# Mutational analysis of a nanobody designed against bacteriophage lambda protein D

The target was bacteriophage lambda head decoration protein D.

Target sequence: MPNPVRTTYTPDQLSAGDFPIVRDVVVIGADQVLSQGAVLGKVTASGEYVLSLAAATDGSEDPVAILDAAIDTTGAAADGLVRLTGQVLGSQLTLGTGHTLVGVKTTLRPLSLFVR

Starting nanobody, numbered sequentially rather than by an antibody scheme: EVQLVESGGGVVQPGRSLRLSCAASGFTFSTSYMHWVRQAPGKGLEWIGWINAYGSTNYNPSLKSLVTISRDDSTNTLYLQMNSLRAEDTAIYYCARGLLTDYGFPFAYWGKGTLVTVSS

Predicted starting complex, target first:
């Protein structure tokens, strides 16, 4: 399994301002290959995070976090670094099918994730 | 070695139902994103739908009322239930394992397919 990755070797291409950033380590569900800026939802029953797809019905259809370091979970779930709050560049976000930047901006704003 | 083996195809009369199976081995089936895809004679591939490890399903809007995808993780088996079959549903049906990426669901592994012929 890949280790959780700190982003100390990658320039912060995501940040858009001075709002405090809260990060966390969460379990990223298996069979995903995602880059920094992927917009994630949380599966209610398992607590695992996956790329948010609007068509999901497991709770992950609702954006709740942004992936802060690239991850490959082919074959097994793994710990991943996520950003829970802060100001982010919309141009650096990756949206799953069915989401729009406007919609994600609206959904994330009450969570103190501000898309600029 | 990843293997996906479809079964349950055959000749069926219009209006009838048919359930296809896909036996999976060589990977952790219970955590996978699984798909059904079909190819009618002389046509391109048509995506039917996916089921993820958490029970969510998503279907091609044109087929949504006719199909149901389910999985049994205890037997590593993927299912496709098809109802009210029509002649245009004649196709080779494939199951596939996909990965969820920033740019979609590339299908890394495919089965050999099972032929369904709907004929009056």
């Amino acid at each position: 399994m890949p280790n959780p990755v700190r982003t100390t070797y990658t320039p912060d291409q995501l940040s858009a301002g001075d709002f405090p950033i809260v990060r966390d380590v969460v379990v990223i569900g298996a069979d995903q290959v995602l880059s920094q800026g992927a917009v994630l939802g949380k599966v209610t029953a398992s607590g695992e995070y996956v790329l948010s797809l609007a068509a999901a019905t497991d709770g992950s259809e609702d954006p709740v976090a942004i992936l802060d370091a690239a991850i490959d979970t082919t074959g097994a779930a793994a710990d991943g670094l996520v950003r829970l709050t802060g100001q982010v560049l919309g141009s650096q976000l990756t949206l799953g099918t069915g989401h729009t930047l406007v919609g994600v901006k609206t959904t994330l704003r009450p969570l103190s994730l501000f898309v600029r | 070695e990843v293997q996906l083996v479809e079964s349950g195809g055959g000749v069926v009369q219009p209006g009838r139902s048919l359930r296809l199976s896909c036996a999976a081995s060589g990977f952790t089936f219970s955590t996978s994103y699984m798909h059904w895809v079909r190819q009618a004679p002389g046509k391109g591939l048509e995506w039917i739908g996916w089921i993820n490890a958490y029970g969510s399903t998503n279907y091609n809007p044109s087929l949504k009322s006719l199909v149901t995808i389910s999985r049994d993780d205890s037997t590593n088996t993927l299912y496709l239930q098809m109802n009210s079959l029509r002649a245009e549903d004649t196709a080779i049906y494939y199951c596939a394992r996909g990965l969820l990426t920033d740019y979609g669901f590339p299908f890394a592994y495919w089965g050999k397919g099972t032929l369904v012929t709907v004929s009056s």

All structures and binding effects described here were computed predictions, not experimental findings.

## 1. S32A and D102Q

Binder S32 in CDR1 grazed target D31, while D102 in CDR3 lay against target L34 and T94 and hydrogen-bonded to S35. Introducing S32A and D102Q raised the predicted affinity, and this variant became the working design. Q102 kept the old contacts, added packing against target S35 and L51, and hydrogen-bonded to T94, whereas A32 remained peripheral. The neutral amide probably suited this partly hydrophobic patch, although neither mutation was tested alone.

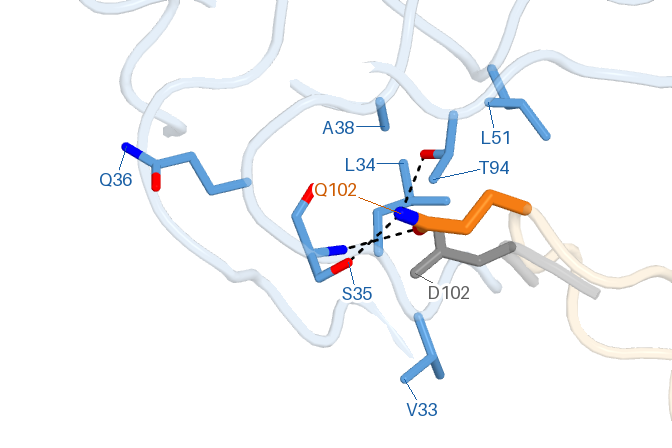
D102Q near target L34, S35, L51 and T94, with the old side chain gray, the new one orange and target residues blue. Only one of the repeated predictions is pictured each time, with dashes for its possible hydrogen bonds; some don't hold up in repeat predictions, and the text doesn't count them.

## 2. T28N and Y54I

Binder T28 brushed target G75; Y54 in CDR2 rested on target V43, V50 and D58 and hydrogen-bonded to E48. Against the working design, the T28N/Y54I variant lost heavily on predicted affinity. No reliable pose emerged, perhaps because isoleucine lacks both the broad ring and the hydroxyl, though T28N may have contributed.

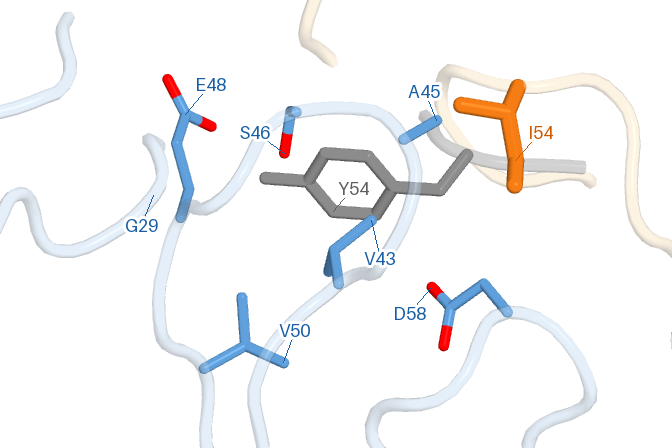
Y54I beside target V43, E48, V50 and D58.

## 3. S56H

In CDR2, S56 touched target A56 and hydrogen-bonded to the backbone and side chains of target T57 and D58. Modelled binding under S56H was severely impaired. The binder could not be placed confidently, suggesting that a bulky ring could not reproduce serine's close-range bonds.

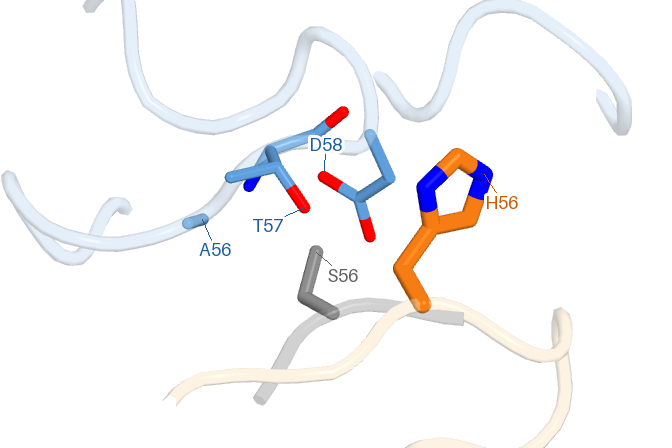
S56H beside target A56, T57 and D58.

## 4. Y33M and G98Y

Y33 in CDR1 lightly touched target A30, D31 and V50, and G98 in CDR3 grazed the same aspartate. The binder carrying Y33M and G98Y fell far short of the working design in predicted binding. Its pose was uncertain. Replacing glycine may have distorted CDR3, but that effect was inseparable from the loss of Y33.

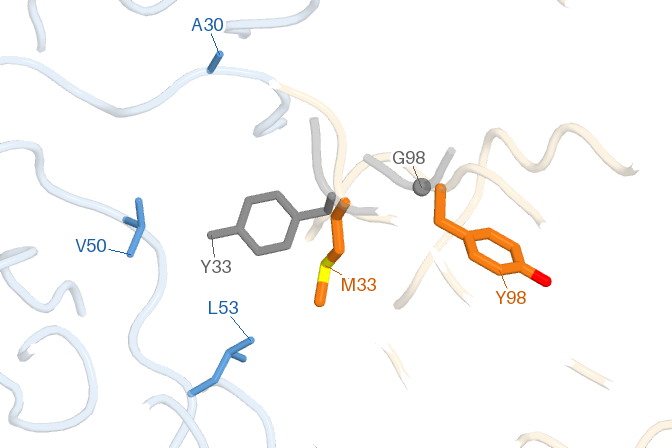
Y33M and G98Y with target A30, V50 and L53.

## 5. L99N

L99 in CDR3 nestled against target D31, V33 and T74. Owing to L99N, the modelled complex weakened sharply. No dependable structure was obtained; since asparagine is similar in size but polar, lost hydrophobic packing was the likely cause.

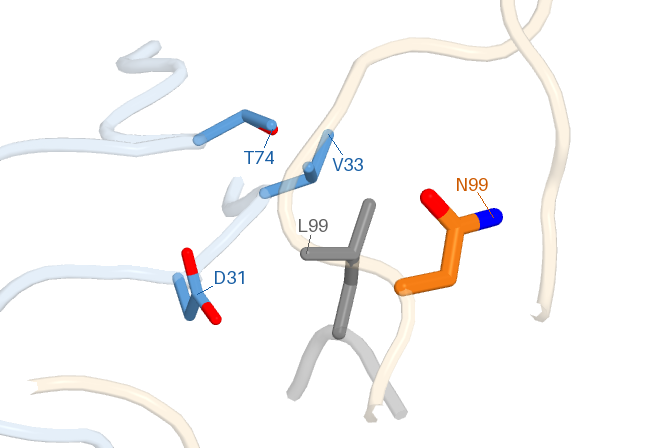
L99N, superimposed on the earlier pose, with target D31, V33 and T74.

## 6. R97N and Q102W

R97 in CDR3 formed a salt bridge with target D31, while Q102 engaged target L34, S35, L51 and T94. With R97N and Q102W in place, the binder was predicted to underperform the working design by a wide margin. It lacked a convincing pose, which could reflect the missing charge, the bulky indole or both.

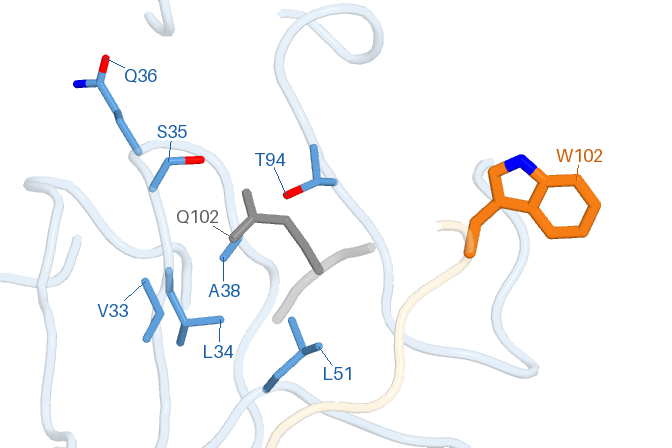
Q102W, superimposed on the earlier pose, with target L34, S35, L51 and T94.

## 7. N58D

Binder N58 in CDR2 sat against target A55. Introducing N58D raised the computed affinity, and the mutation was carried forward. The aspartate touched the same alanine, so the contacts did not explain the gain.

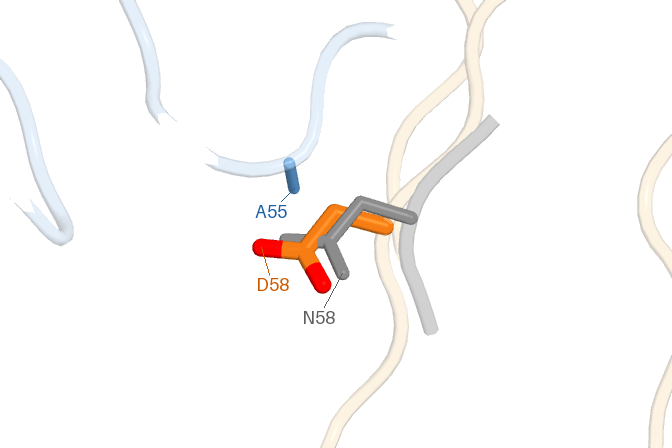
N58D beside target A55.

## 8. P106L

P106 in CDR3 made no persistent contact with the target. Against the working design, the P106L variant won on predicted affinity and replaced it. Leucine made no lasting contact either, but binder Y33 gained a hydrogen bond to target Q32, and binder Y54 lost its packing on target V50. The benefit was presumably indirect, perhaps through a change in loop conformation.

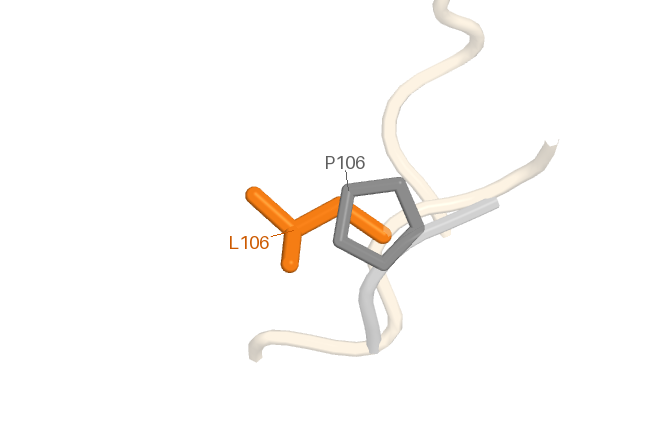
P106L, with no target residue close enough to be drawn.

## 9. W50M and R97S

W50 in CDR2 leaned on target L53, and binder R97 paired with target D31. Predicted binding under W50M and R97S was greatly impaired. M50 only skimmed L53 and the salt bridge vanished; binder F105 also lost its packing on L53, and binder Y33 and L100 lost contacts with target Q32. Either mutation could have been responsible.

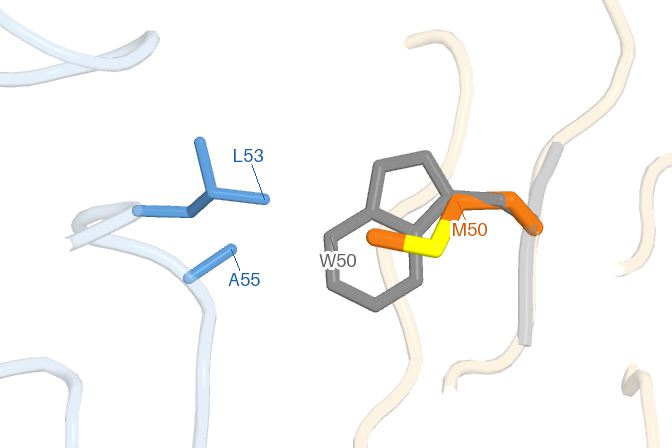
W50M near target L53 and A55.

## 10. N52R

N52 in CDR2 hydrogen-bonded to target D58. The binder carrying N52R substantially underperformed the working design in modelled binding. Rather than pairing with that aspartate, arginine loosely touched target G29, A30, V43 and V50. Binder Y54 gained packing on target A45, but it and S56 lost contacts along target A56–D58. The long side chain apparently unsettled its neighbours despite its complementary charge.

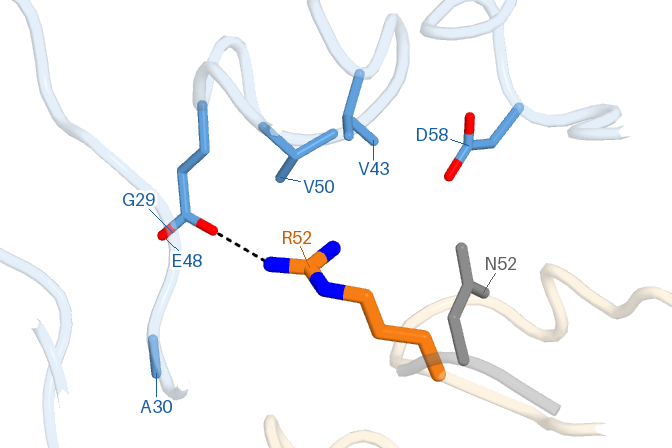
N52R among target G29, A30, V43, V50 and D58.

## 11. A32S and S56E

Binder A32 grazed target D31, while S56 touched target A56 and hydrogen-bonded to T57 and D58. Owing to the reversion A32S together with S56E, the predicted complex weakened greatly. E56 still bonded to that loop but brought its negative charge close to target D58, with which binder N52 and Y54 lost contacts. Bulk and repulsion were plausible causes, although S56E was not isolated.

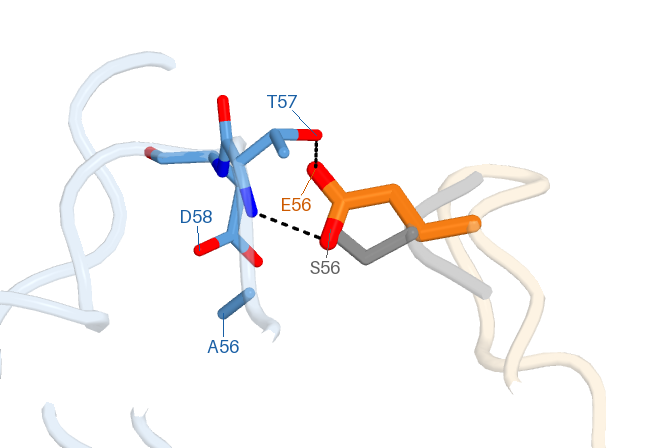
S56E beside target A56, T57 and D58.

## 12. N52D and L100P

Binder N52 bonded to target D58. L100 in CDR3 made main-chain hydrogen bonds with the backbone of target D31 and V33 and packed against Q32, L51 and L53. With N52D and L100P in place, predicted binding fell far below that of the working design. No trustworthy pose resulted. Proline cannot donate a backbone hydrogen bond and aspartate could repel target D58, so both were suspect.

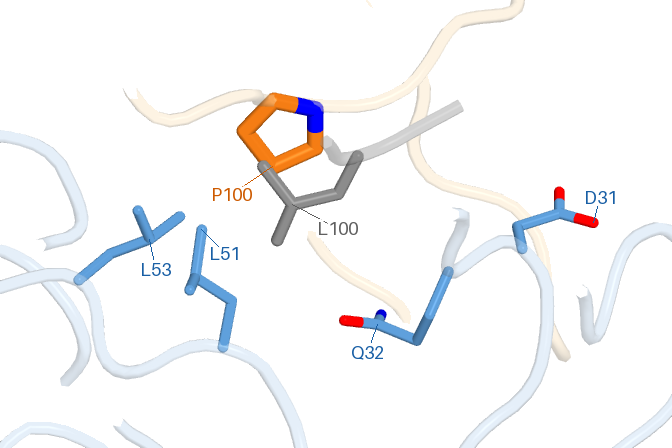
L100P, superimposed on the earlier pose, with target D31, Q32, L51 and L53.

## 13. L100Y

This variant changed only binder L100, which lay against target Q32, L51 and L53. Introducing L100Y lowered the expected affinity drastically. The binding mode was unresolved, suggesting that a larger, flat ring fitted this site poorly.

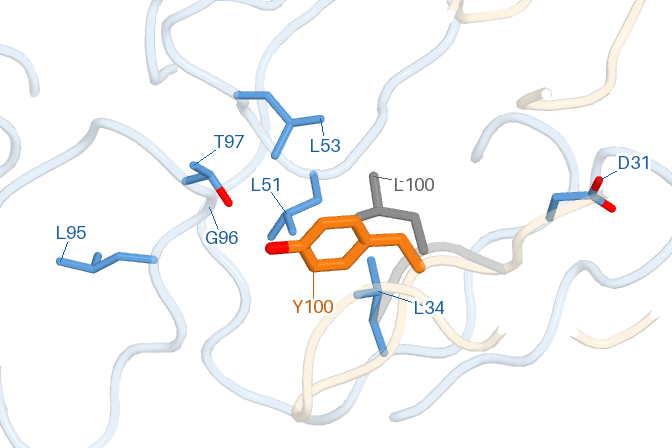
L100Y near target D31, L34, L51 and L53.

## 14. L100Y and T101M

The same leucine was replaced along with binder T101, which marginally contacted target V33, L34 and L51. Against the working design, the L100Y/T101M variant lost decisively on computed affinity. Placement was again unreliable, and methionine evidently did not compensate for the tyrosine.

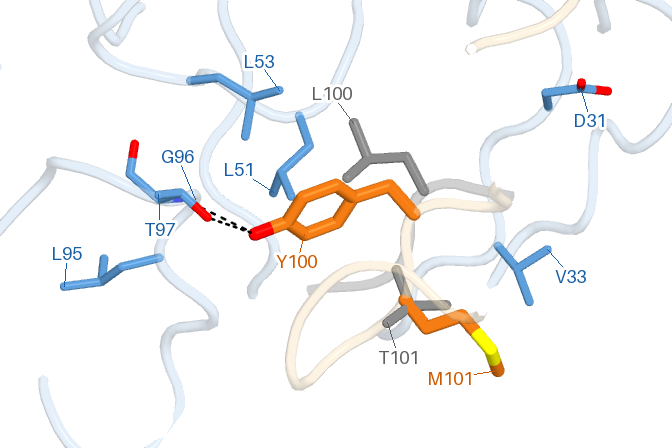
L100Y and T101M near target D31, V33, L51 and L53.

## 15. L100I

Binder L100, packed against target Q32, L51 and L53, was exchanged for its isomer. Predicted binding under L100I was impaired, though less severely than with tyrosine. I100 retained the backbone bonds and packing partners, so the contacts offered no explanation. Branching nearer the backbone may have fitted less comfortably.

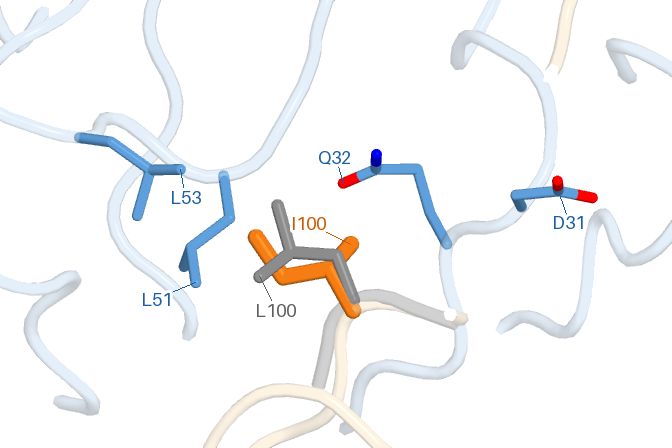
L100I with target D31, Q32, L51 and L53.

## 16. L100W

Tryptophan next replaced binder L100 at its contact with target Q32, L51 and L53. The binder carrying L100W trailed far behind the working design in predicted binding. It had no well-defined pose, consistent with a site that depended on shape as well as hydrophobicity.

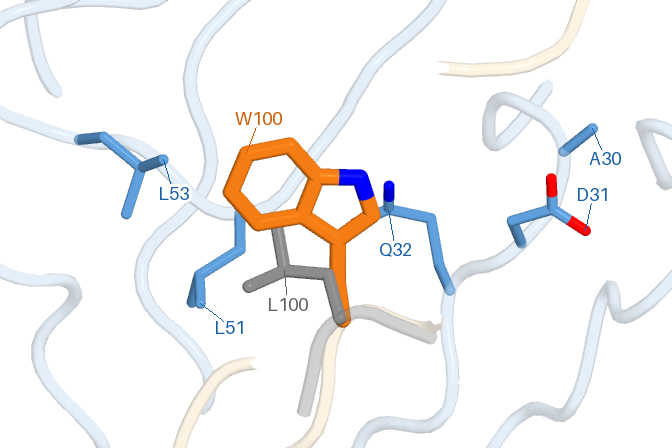
L100W with target D31, Q32, L51 and L53.

## 17. Y33M and Y54N

Binder Y33 hydrogen-bonded to target Q32, while Y54 lay against target V43, S46 and D58 and bonded to E48. Owing to Y33M and Y54N, the modelled complex weakened severely. Its geometry was uncertain. Loss of either aromatic side chain could have mattered, as neither tyrosine was mutated alone.

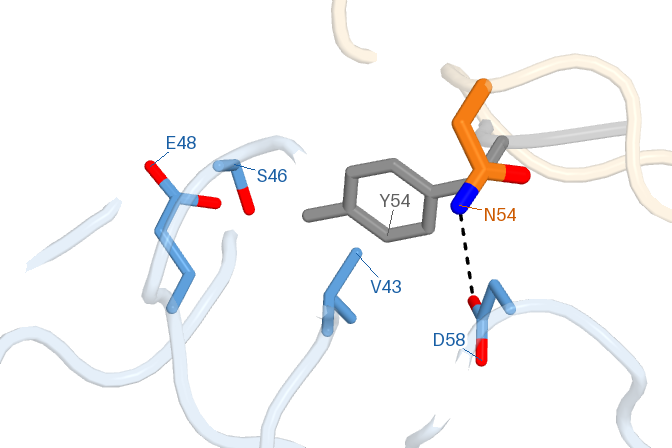
Y54N beside target V43, S46, E48 and D58.

## 18. Q102N and A108P

Binder Q102 contacted target L34, S35, A38 and T94, while A108 in CDR3 had no stable target partner. With Q102N and A108P in place, the binder outperformed the working design in predicted binding, and both were retained. N102 lost packing on target A38 but kept the hydrogen bonds to S35 and T94; binder Y33 and L100 lost contacts with target Q32. These changes did not explain the gain. A shorter amide or a proline-stiffened loop might have reduced the cost of ordering CDR3.

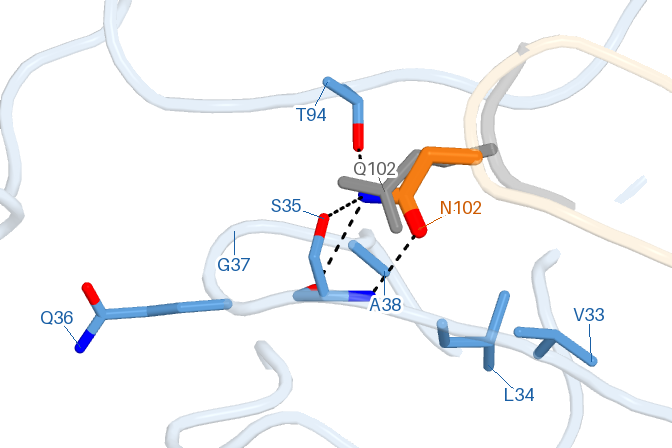
Q102N near target L34, S35, A38 and T94.

## The resulting design and the target's preferences

Variant 18 was the best overall. It carried S32A, N58D, D102N, P106L and A108P, had a confidently modelled interface, and was predicted to bind far better than the starting nanobody.

Final sequence: EVQLVESGGGVVQPGRSLRLSCAASGFTFSTAYMHWVRQAPGKGLEWIGWINAYGSTDYNPSLKSLVTISRDDSTNTLYLQMNSLRAEDTAIYYCARGLLTNYGFLFPYWGKGTLVTVSS

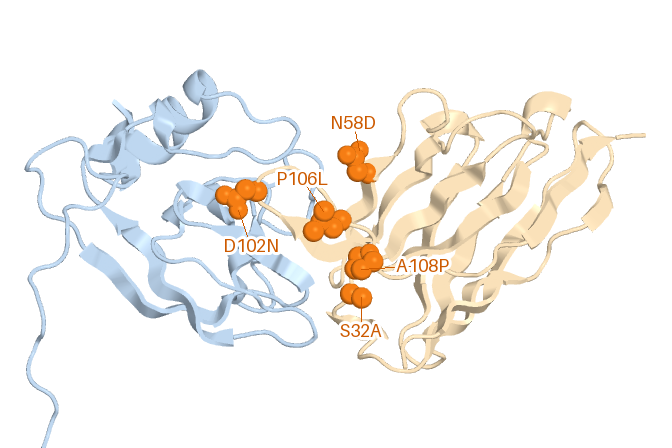
The final complex, with the target pale blue, the binder pale orange and side chains differing from the start as orange spheres.

In CDR3, the predictions favoured a positive R97 opposite target D31, a hydrophobic L99 against target V33 and T74, and leucine specifically at 100, packing on target L51 and L53 while its backbone paired with D31 and V33. The better designs had a neutral amide at 102, bonding to target S35 and T94, and binder Y103 and F105 supplied packing on target T94 and L53, respectively.

In CDR2, they favoured keeping aromatic W50 against target L53 and Y54 against target V43 and E48, although the evidence came from paired mutations. Small, polar N52 and S56 suited the target's A56–D58 loop.

The predictions argued against bulky or charged replacements at binder positions 52 and 56, a polar residue at 99, and aromatic or β-branched residues at 100. Paired mutations also cautioned against removing R97, Y33 or G98, or placing proline at 100. Predicted gains came from preserving this core while adjusting position 102 and peripheral binder sites such as 58 and 106.